# Design review: a minibinder against a bacterial DUF4276 family protein

An arginine on one helix of the target, a bacterial DUF4276 family protein, is the most distinctive residue of this site: acidic and aromatic side chains of the 77-residue minibinder gather around it. All structures and binding outcomes here are computed predictions, with no measured affinities behind them.

Target sequence: MRLAVEDELSEHIPRRILSERDTRYDVTAVYRGRGFGYLRKHARAFNRSATAAPFLLLTDLDRSDCAPTLIAEWLGRPRHPDFLLRVAVREAEAWLLGDDSGLKAFFGARGGGRHDRPEELPDPKAELLRMAWSARRELQERLVRRDRRSGRLAQGPDYNGALGEFVARHWSVSAASSRCRSLRKLICALDGLEARHGSR

Starting binder: GLEELKRALESVPEDHRRKIVSAAEKFYENVELNPGGDKEIEERIYDYFEEIQKLLKKFEVSVNISHRVFDLLLPYL

Backbone model:
Amino acid sequence: MRLAVEDELSEHIPRRILSERDTRYDVTAVYRGRGFGYLRKHARAFNRSATAAPFLLLTDLDRSDCAPTLIAEWLGRPRHPDFLLRVAVREAEAWLLGDDSGLKAFFGARGGGRHDRPEELPDPKAELLRMAWSARRELQERLVRRDRRSGRLAQGPDYNGALGEFVARHWSVSAASSRCRSLRKLICALDGLEARHGSR
Amino acid sequence: GLEELKRALESVPEDHRRKIVSAAEKFYENVELNPGGDKEIEERIYDYFEEIQKLLKKFEVSVNISHRVFDLLLPYL
């Protein structure tokens, strides 16, 4: 399987999900540009190439209410069944917030929180940074910094590395999928892919 | 471009390689004809790109070679 993702964190998530499946799809290539524009530019090529091998594109929902519909318009043709175009609502950080126990274990007791409906958060990244501010010092220093100009919390110097470690080693896909509809849709898309190819 | 793609296909059997290279020649030809972004020519470029992908699958070209071909073509799309 080939991946198209916006950043390092967005790469760790599908890698972890695929690693847990009985039908093992090796990740053979990753197309990671400098954000959303790269994915939009090449979405037509990714779609056309799915005839050769499955291709998963994972992107965050834009602040536009029509983001999934707009992404489908990028293709110029119907989506190939093996081109899995998936959207995290409202961003991939929401899927991490869906695992309360995993985050509590990772951040420590003071850095934990409860998120019954993480996809309804206005800014999942901001919430994750708020929790990280109360985490044990080692993680706090990697994940979050206070912007000197605004006083607001921002990504720390090793944000993607620390969250990549969480996703790879601590994150419960089942706990997150119980709370995140967009994550369940990705899992269903993988189930469909496996059903089309796994019995052949 | 085309010469790099031919080199990437060196280990592919000659009869299979010839068919892939033929589609690639048409891909690059249409790229050169479309500096202005004509939609009809653009669609032909994507059609030849897809034909190359189908041939790579049909001939069971290795994953590593198929990715190299993809990476060589992608900048023109």

That arginine is target R48. Binder helix 3 lies against it and its neighbours, while helix 4 reaches target T28, Y31 and F46. Every change is made to the binder, and each variant is compared with the parent sequence, the best design up to that point.

## 1. K54→N

With K54→N in helix 3, predicted affinity falls sharply. The lysine rests against target T51, whereas asparagine hydrogen-bonds to it. Binder F70 also loses contact with target F55, and binder L74 with target Y31, so the new bond may not repay the looser fit of helix 4.

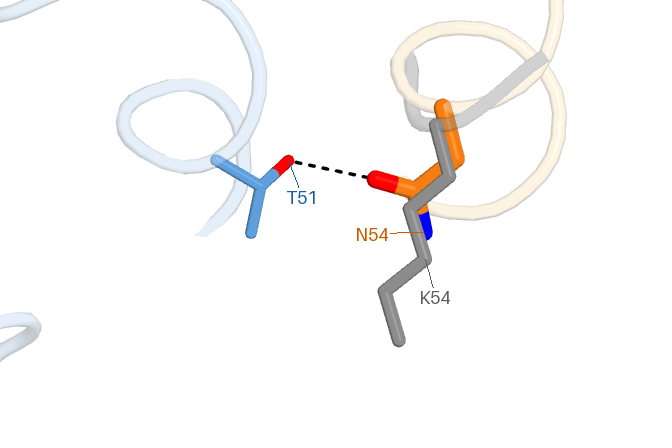
K54→N beside target T51, with the old side chain in gray, the new one in orange and the target residue in blue. These views use one predicted model apiece and draw its polar contacts as dashes; the text goes by what most predictions agree on, which may be fewer bonds.

## 2. Y46→D and F70→I

Combining Y46→D in helix 3 with F70→I in helix 4 has a strongly negative predicted effect. Binder Y46 lies against target R44, A45 and R48, while binder F70 nestles among target Y31, F46, S49 and F55. The variant has no reliable modelled placement. Losing ring surface is a plausible cause, but the changes cannot be separated here.

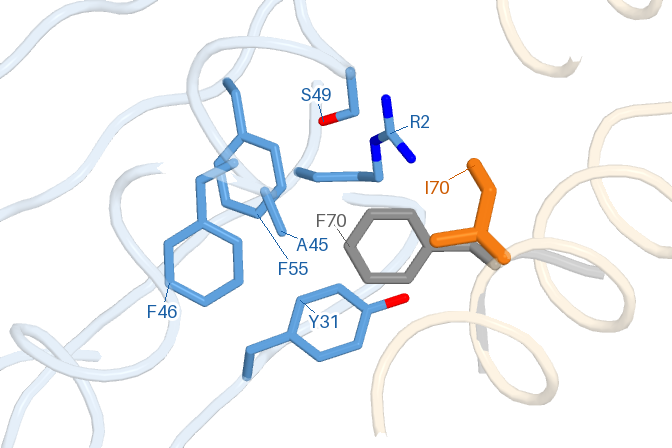
F70→I, overlaid on the parent's pose, among target Y31, F46, S49 and F55.

## 3. D47→S and Q53→H

This variant carries D47→S and Q53→H, both in helix 3, and predicted affinity falls steeply. In the parent sequence, D47 forms salt bridges with target R48 and R77, and binder Q53 touches target S49. Serine lacks the charge for those bridges, which may contribute, although the new binding geometry is uncertain.

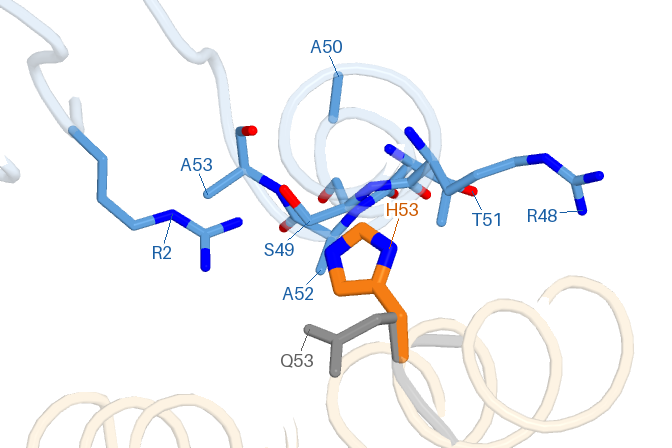
Q53→H, superimposed on the parent's pose, near target S49, T51 and A52.

## 4. D47→L

The predicted effect of D47→L alone is strongly negative. Leucine puts a hydrocarbon where a carboxylate paired with target R48 and R77, and no dependable complex emerges. This basic patch appears to prefer an acidic partner.

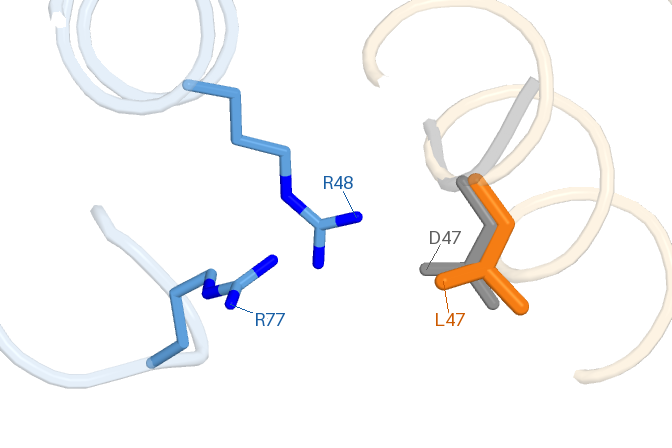
D47→L with target R48 and R77.

## 5. H67→F and F70→V

When helix 4 takes H67→F and F70→V, predicted affinity falls a long way. Binder H67 hydrogen-bonds to target T28 and touches target R2 and A29. Phenylalanine's side chain cannot make such bonds, and valine offers the target's aromatic cluster less surface than binder F70 does. Either could matter, since the variant's placement is unresolved.

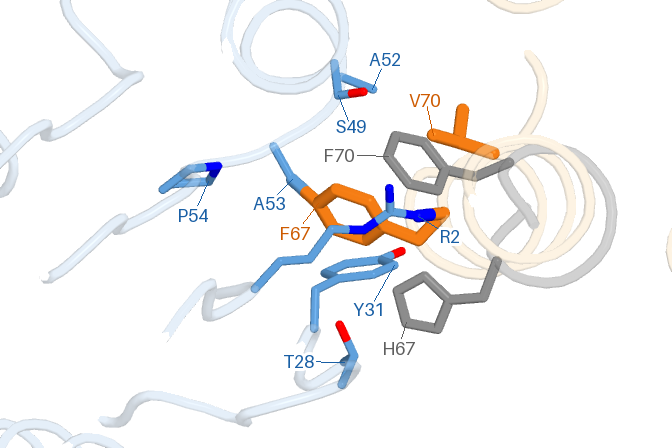
H67→F and F70→V near target R2, T28, Y31 and S49.

## 6. P35→E and P75→K

With P35→E in a loop and P75→K in helix 4, predicted affinity rises. Neither position keeps steady contact with the target, before or after. Elsewhere, binder H67 shifts its hydrogen bonding and packing from target T28 to Y31, and binder E50 gains contact with target T51.

Proline restricts the backbone and cannot donate a helical hydrogen bond, so its removal may let the binder settle differently. Neither change is isolated, and both enter the parent sequence.

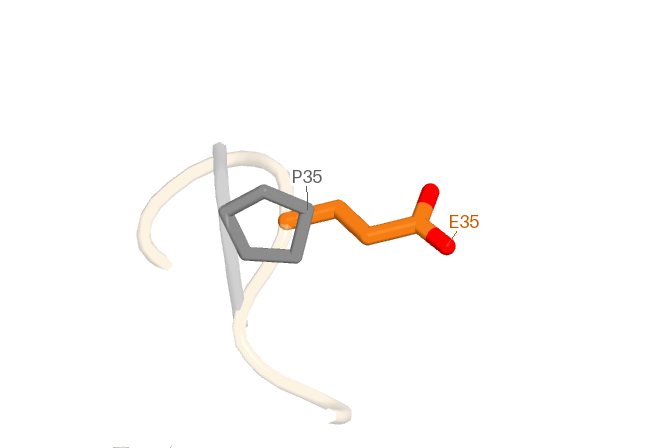
P35→E, with no target residue near enough to draw.

## 7. E50→N and L77→S

E50→N in helix 3 and L77→S at the C-terminus together have a large negative predicted effect. Binder E50 forms a salt bridge with target R48 and touches target T51, whereas binder L77 only grazes target K41, H42 and A45. The lost charge seems the likelier cause, but there is no trustworthy model of the new interface.

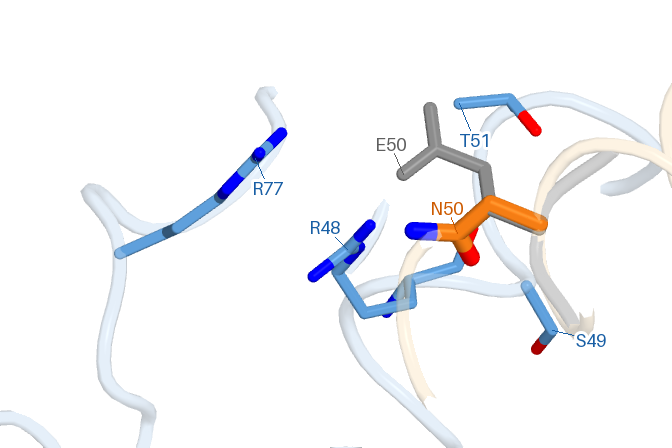
E50→N, laid over the parent's pose, near target R48, T51 and R77.

## 8. K57→E and L74→R

Predicted affinity falls heavily with K57→E in helix 3 and L74→R in helix 4. Binder K57 hydrogen-bonds to the backbone of target T51 and touches target A52, while binder L74 sits against target Y31 and H42. The variant cannot be placed with confidence. Charge reversal at 57 or a bulky cation at 74 could each be responsible.

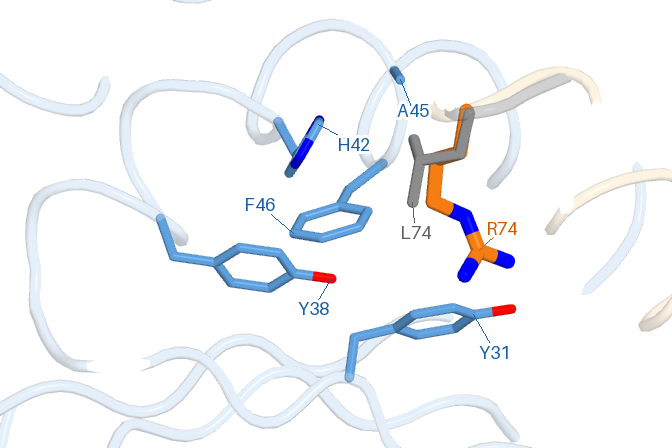
L74→R, overlaid on the parent's pose, beside target Y31, Y38 and H42.

## 9. E43→Y and E50→A

For E43→Y and E50→A, both in helix 3, the predicted effect is strongly negative. Binder E43 pairs with target R44, R48 and R77, and binder E50 also pairs with R48. Both charges disappear, which probably explains why no convincing bound arrangement is found.

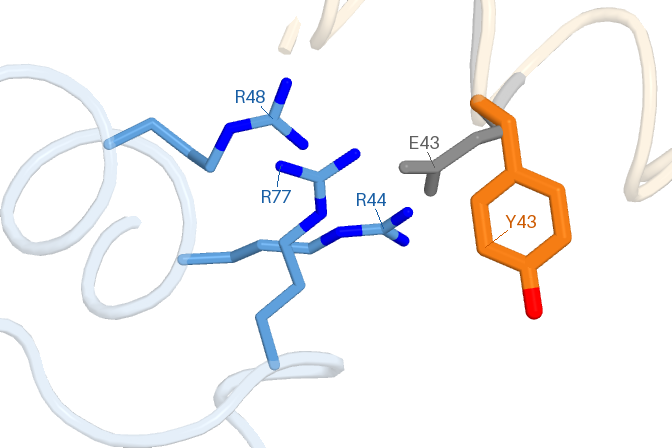
E43→Y, superimposed on the parent's pose, with target R44, R48 and R77.

## 10. E43→H and K57→R

Helix 3 receives E43→H and K57→R, and predicted affinity falls sharply. Arginine preserves the lysine's contacts with target T51 and A52. Histidine merely brushes target R44 and gives up the glutamate's salt bridges, while binder E50 loses touch with target T51. The contacts point toward position 43, without isolating it.

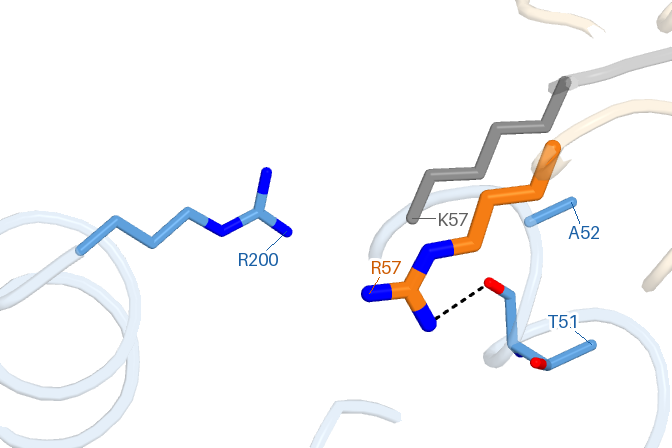
K57→R near target T51, A52 and R200.

## 11. K19→E and Q53→F

The predicted effect of K19→E in helix 2 with Q53→F in helix 3 is positive. Position 19 has no stable target contact in either form. Phenylalanine keeps the glutamine's contact with target S49 and extends to target A52, suggesting that a ring covers these small side chains well.

Binder H67 also moves from target Y31 back to T28, and binder E50 leaves target T51. The extra negative charge at 19 might help at a distance, so credit remains shared. Both changes are carried forward.

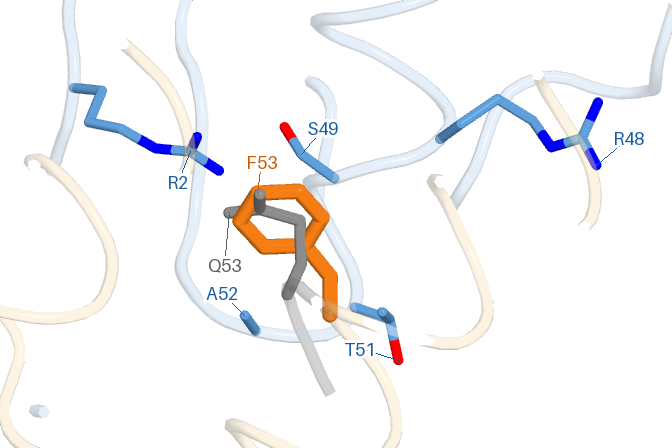
Q53→F beside target R48, S49, T51 and A52.

## 12. D71→N and L77→Y

Pairing D71→N in helix 4 with terminal L77→Y makes predicted affinity fall steeply. Binder D71 hydrogen-bonds to target Y31, which asparagine hardly reaches. The new tyrosine settles against target A45, and binder H67 swings from target T28 to Y31. These gains apparently fail to offset the losses, though the tyrosine could carry its own cost.

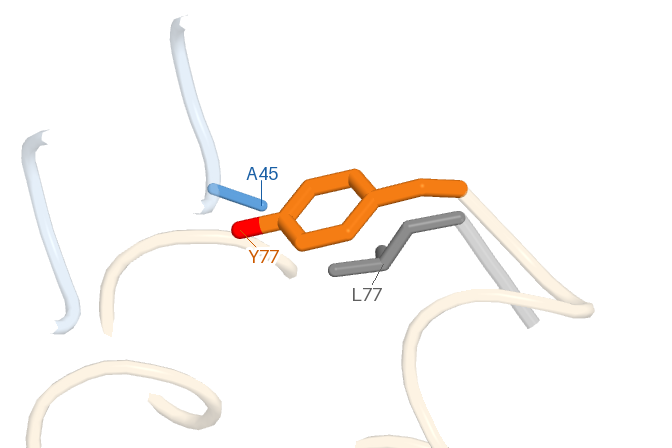
L77→Y with target A45.

## 13. D47→A and D71→N

Together, D47→A and D71→N have a negative predicted effect. Alanine gives up the salt bridges to target R48 and R77, keeping only a glancing contact with R48. Binder N71 again lacks the bond to target Y31, and binder H67 again turns toward that tyrosine. Both acids may be useful, but the contacts do not explain why this setback is milder than the other losses of D47.

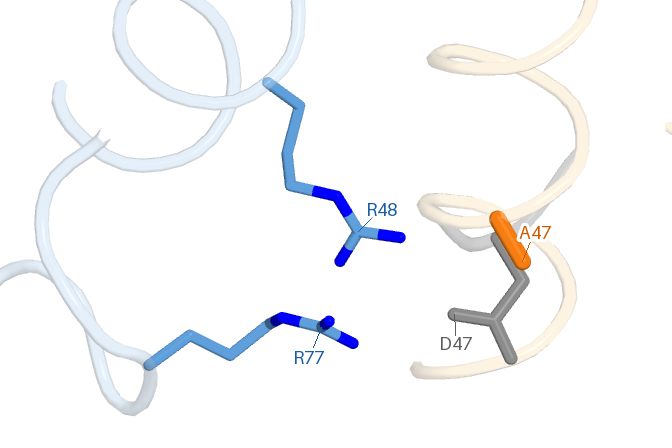
D47→A with target R48 and R77.

## 14. F49→W and L74→Y

With F49→W in helix 3 and L74→Y in helix 4, predicted affinity falls far below that of the parent sequence. Tryptophan retains contact with target A45, R48 and S49 and adds a hydrogen bond to the A45 backbone. Tyrosine keeps target H42, reaches target Y31 and hydrogen-bonds to target Y38.

Binder H67 loses its packing against target T28, but the contacts otherwise look richer and do not explain the result. Crowding or the cost of burying polar groups is possible.

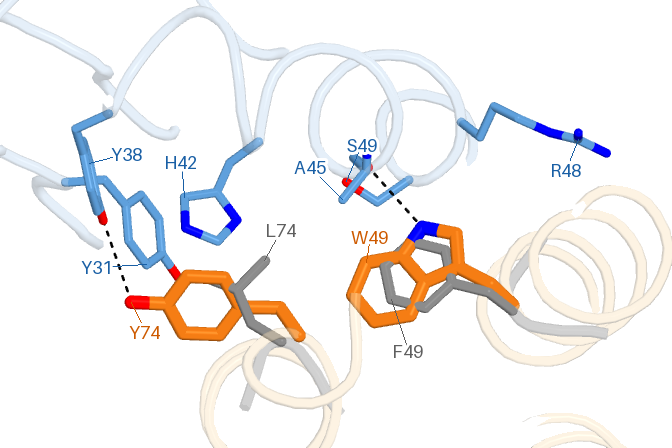
F49→W and L74→Y among target Y31, Y38, H42, A45, R48 and S49.

## 15. Y46→D

On its own, Y46→D has a strongly negative predicted effect. The parent's tyrosine lies along target R44, A45 and R48, with a backbone hydrogen bond to R48, and the variant finds no well-defined pose. Even beside arginines, a short acid seems unable to replace a broad ring.

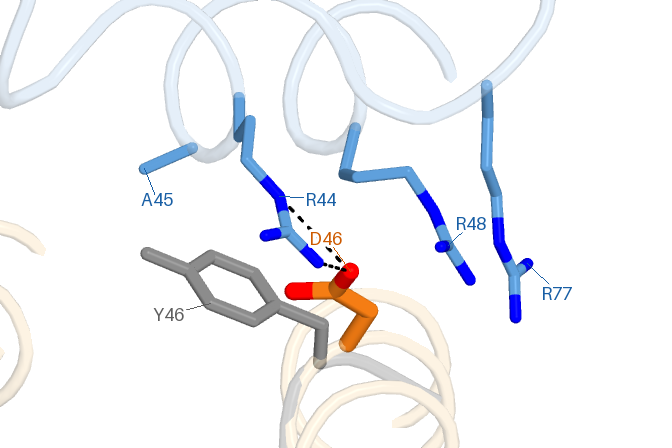
Y46→D near target R44, A45, R48 and R77.

## 16. H67→N

Predicted affinity rises with H67→N in helix 4. Histidine hydrogen-bonds to target T28 and leans on T28 and A29. Asparagine sheds that packing, keeps a hydrogen bond to T28 and adds one to its backbone. A compact amide probably suits this polar spot better, and the change is kept.

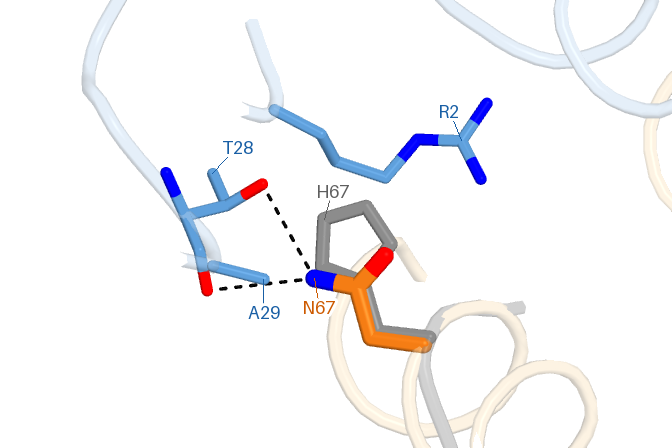
H67→N beside target R2, T28 and A29.

## The final design and what the target favors

Variant 16 is the best overall, with predicted affinity far above that of the starting binder. It carries K19→E, P35→E, Q53→F, H67→N and P75→K.

Final binder: GLEELKRALESVPEDHRREIVSAAEKFYENVELNEGGDKEIEERIYDYFEEIFKLLKKFEVSVNISNRVFDLLLKYL

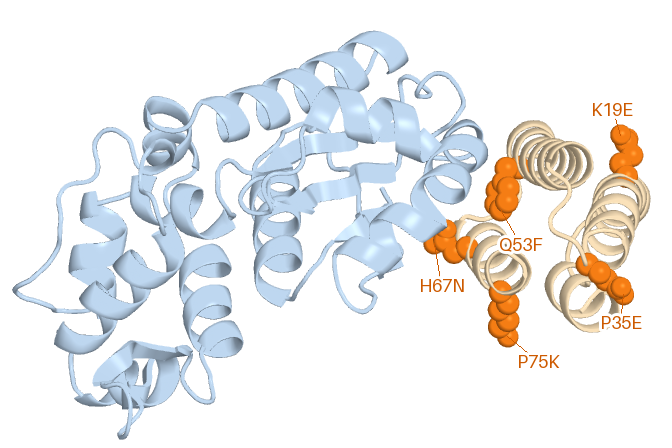
The final complex, with the target in pale blue, the binder in pale orange and side chains that differ from the start as orange spheres.

The predictions favor an acidic face on helix 3, with binder E42, E43, D47 and E50 meeting the patch formed by target R44, R48 and R77. Beside it, they favor aromatic rings at binder 46, 49 and 53, covering the target helix from R44 to A52, and lysines at binder 54 and 57 against target T51 and A52.

On helix 4, they favor a small amide at 67 for target T28, phenylalanine at 70 for the target's aromatic cluster, aspartate at 71 for target Y31, and leucine at 74 for target Y31 and H42. Replacing the binder's prolines at 35 and 75 is also favored, although this preference, like several others, rests on paired changes.

The predictions argue against neutralizing the interface acids, shrinking binder Y46 or F70, shortening binder K54 to asparagine, and enlarging binder F49 and L74 together, even where a replacement offers a new hydrogen bond.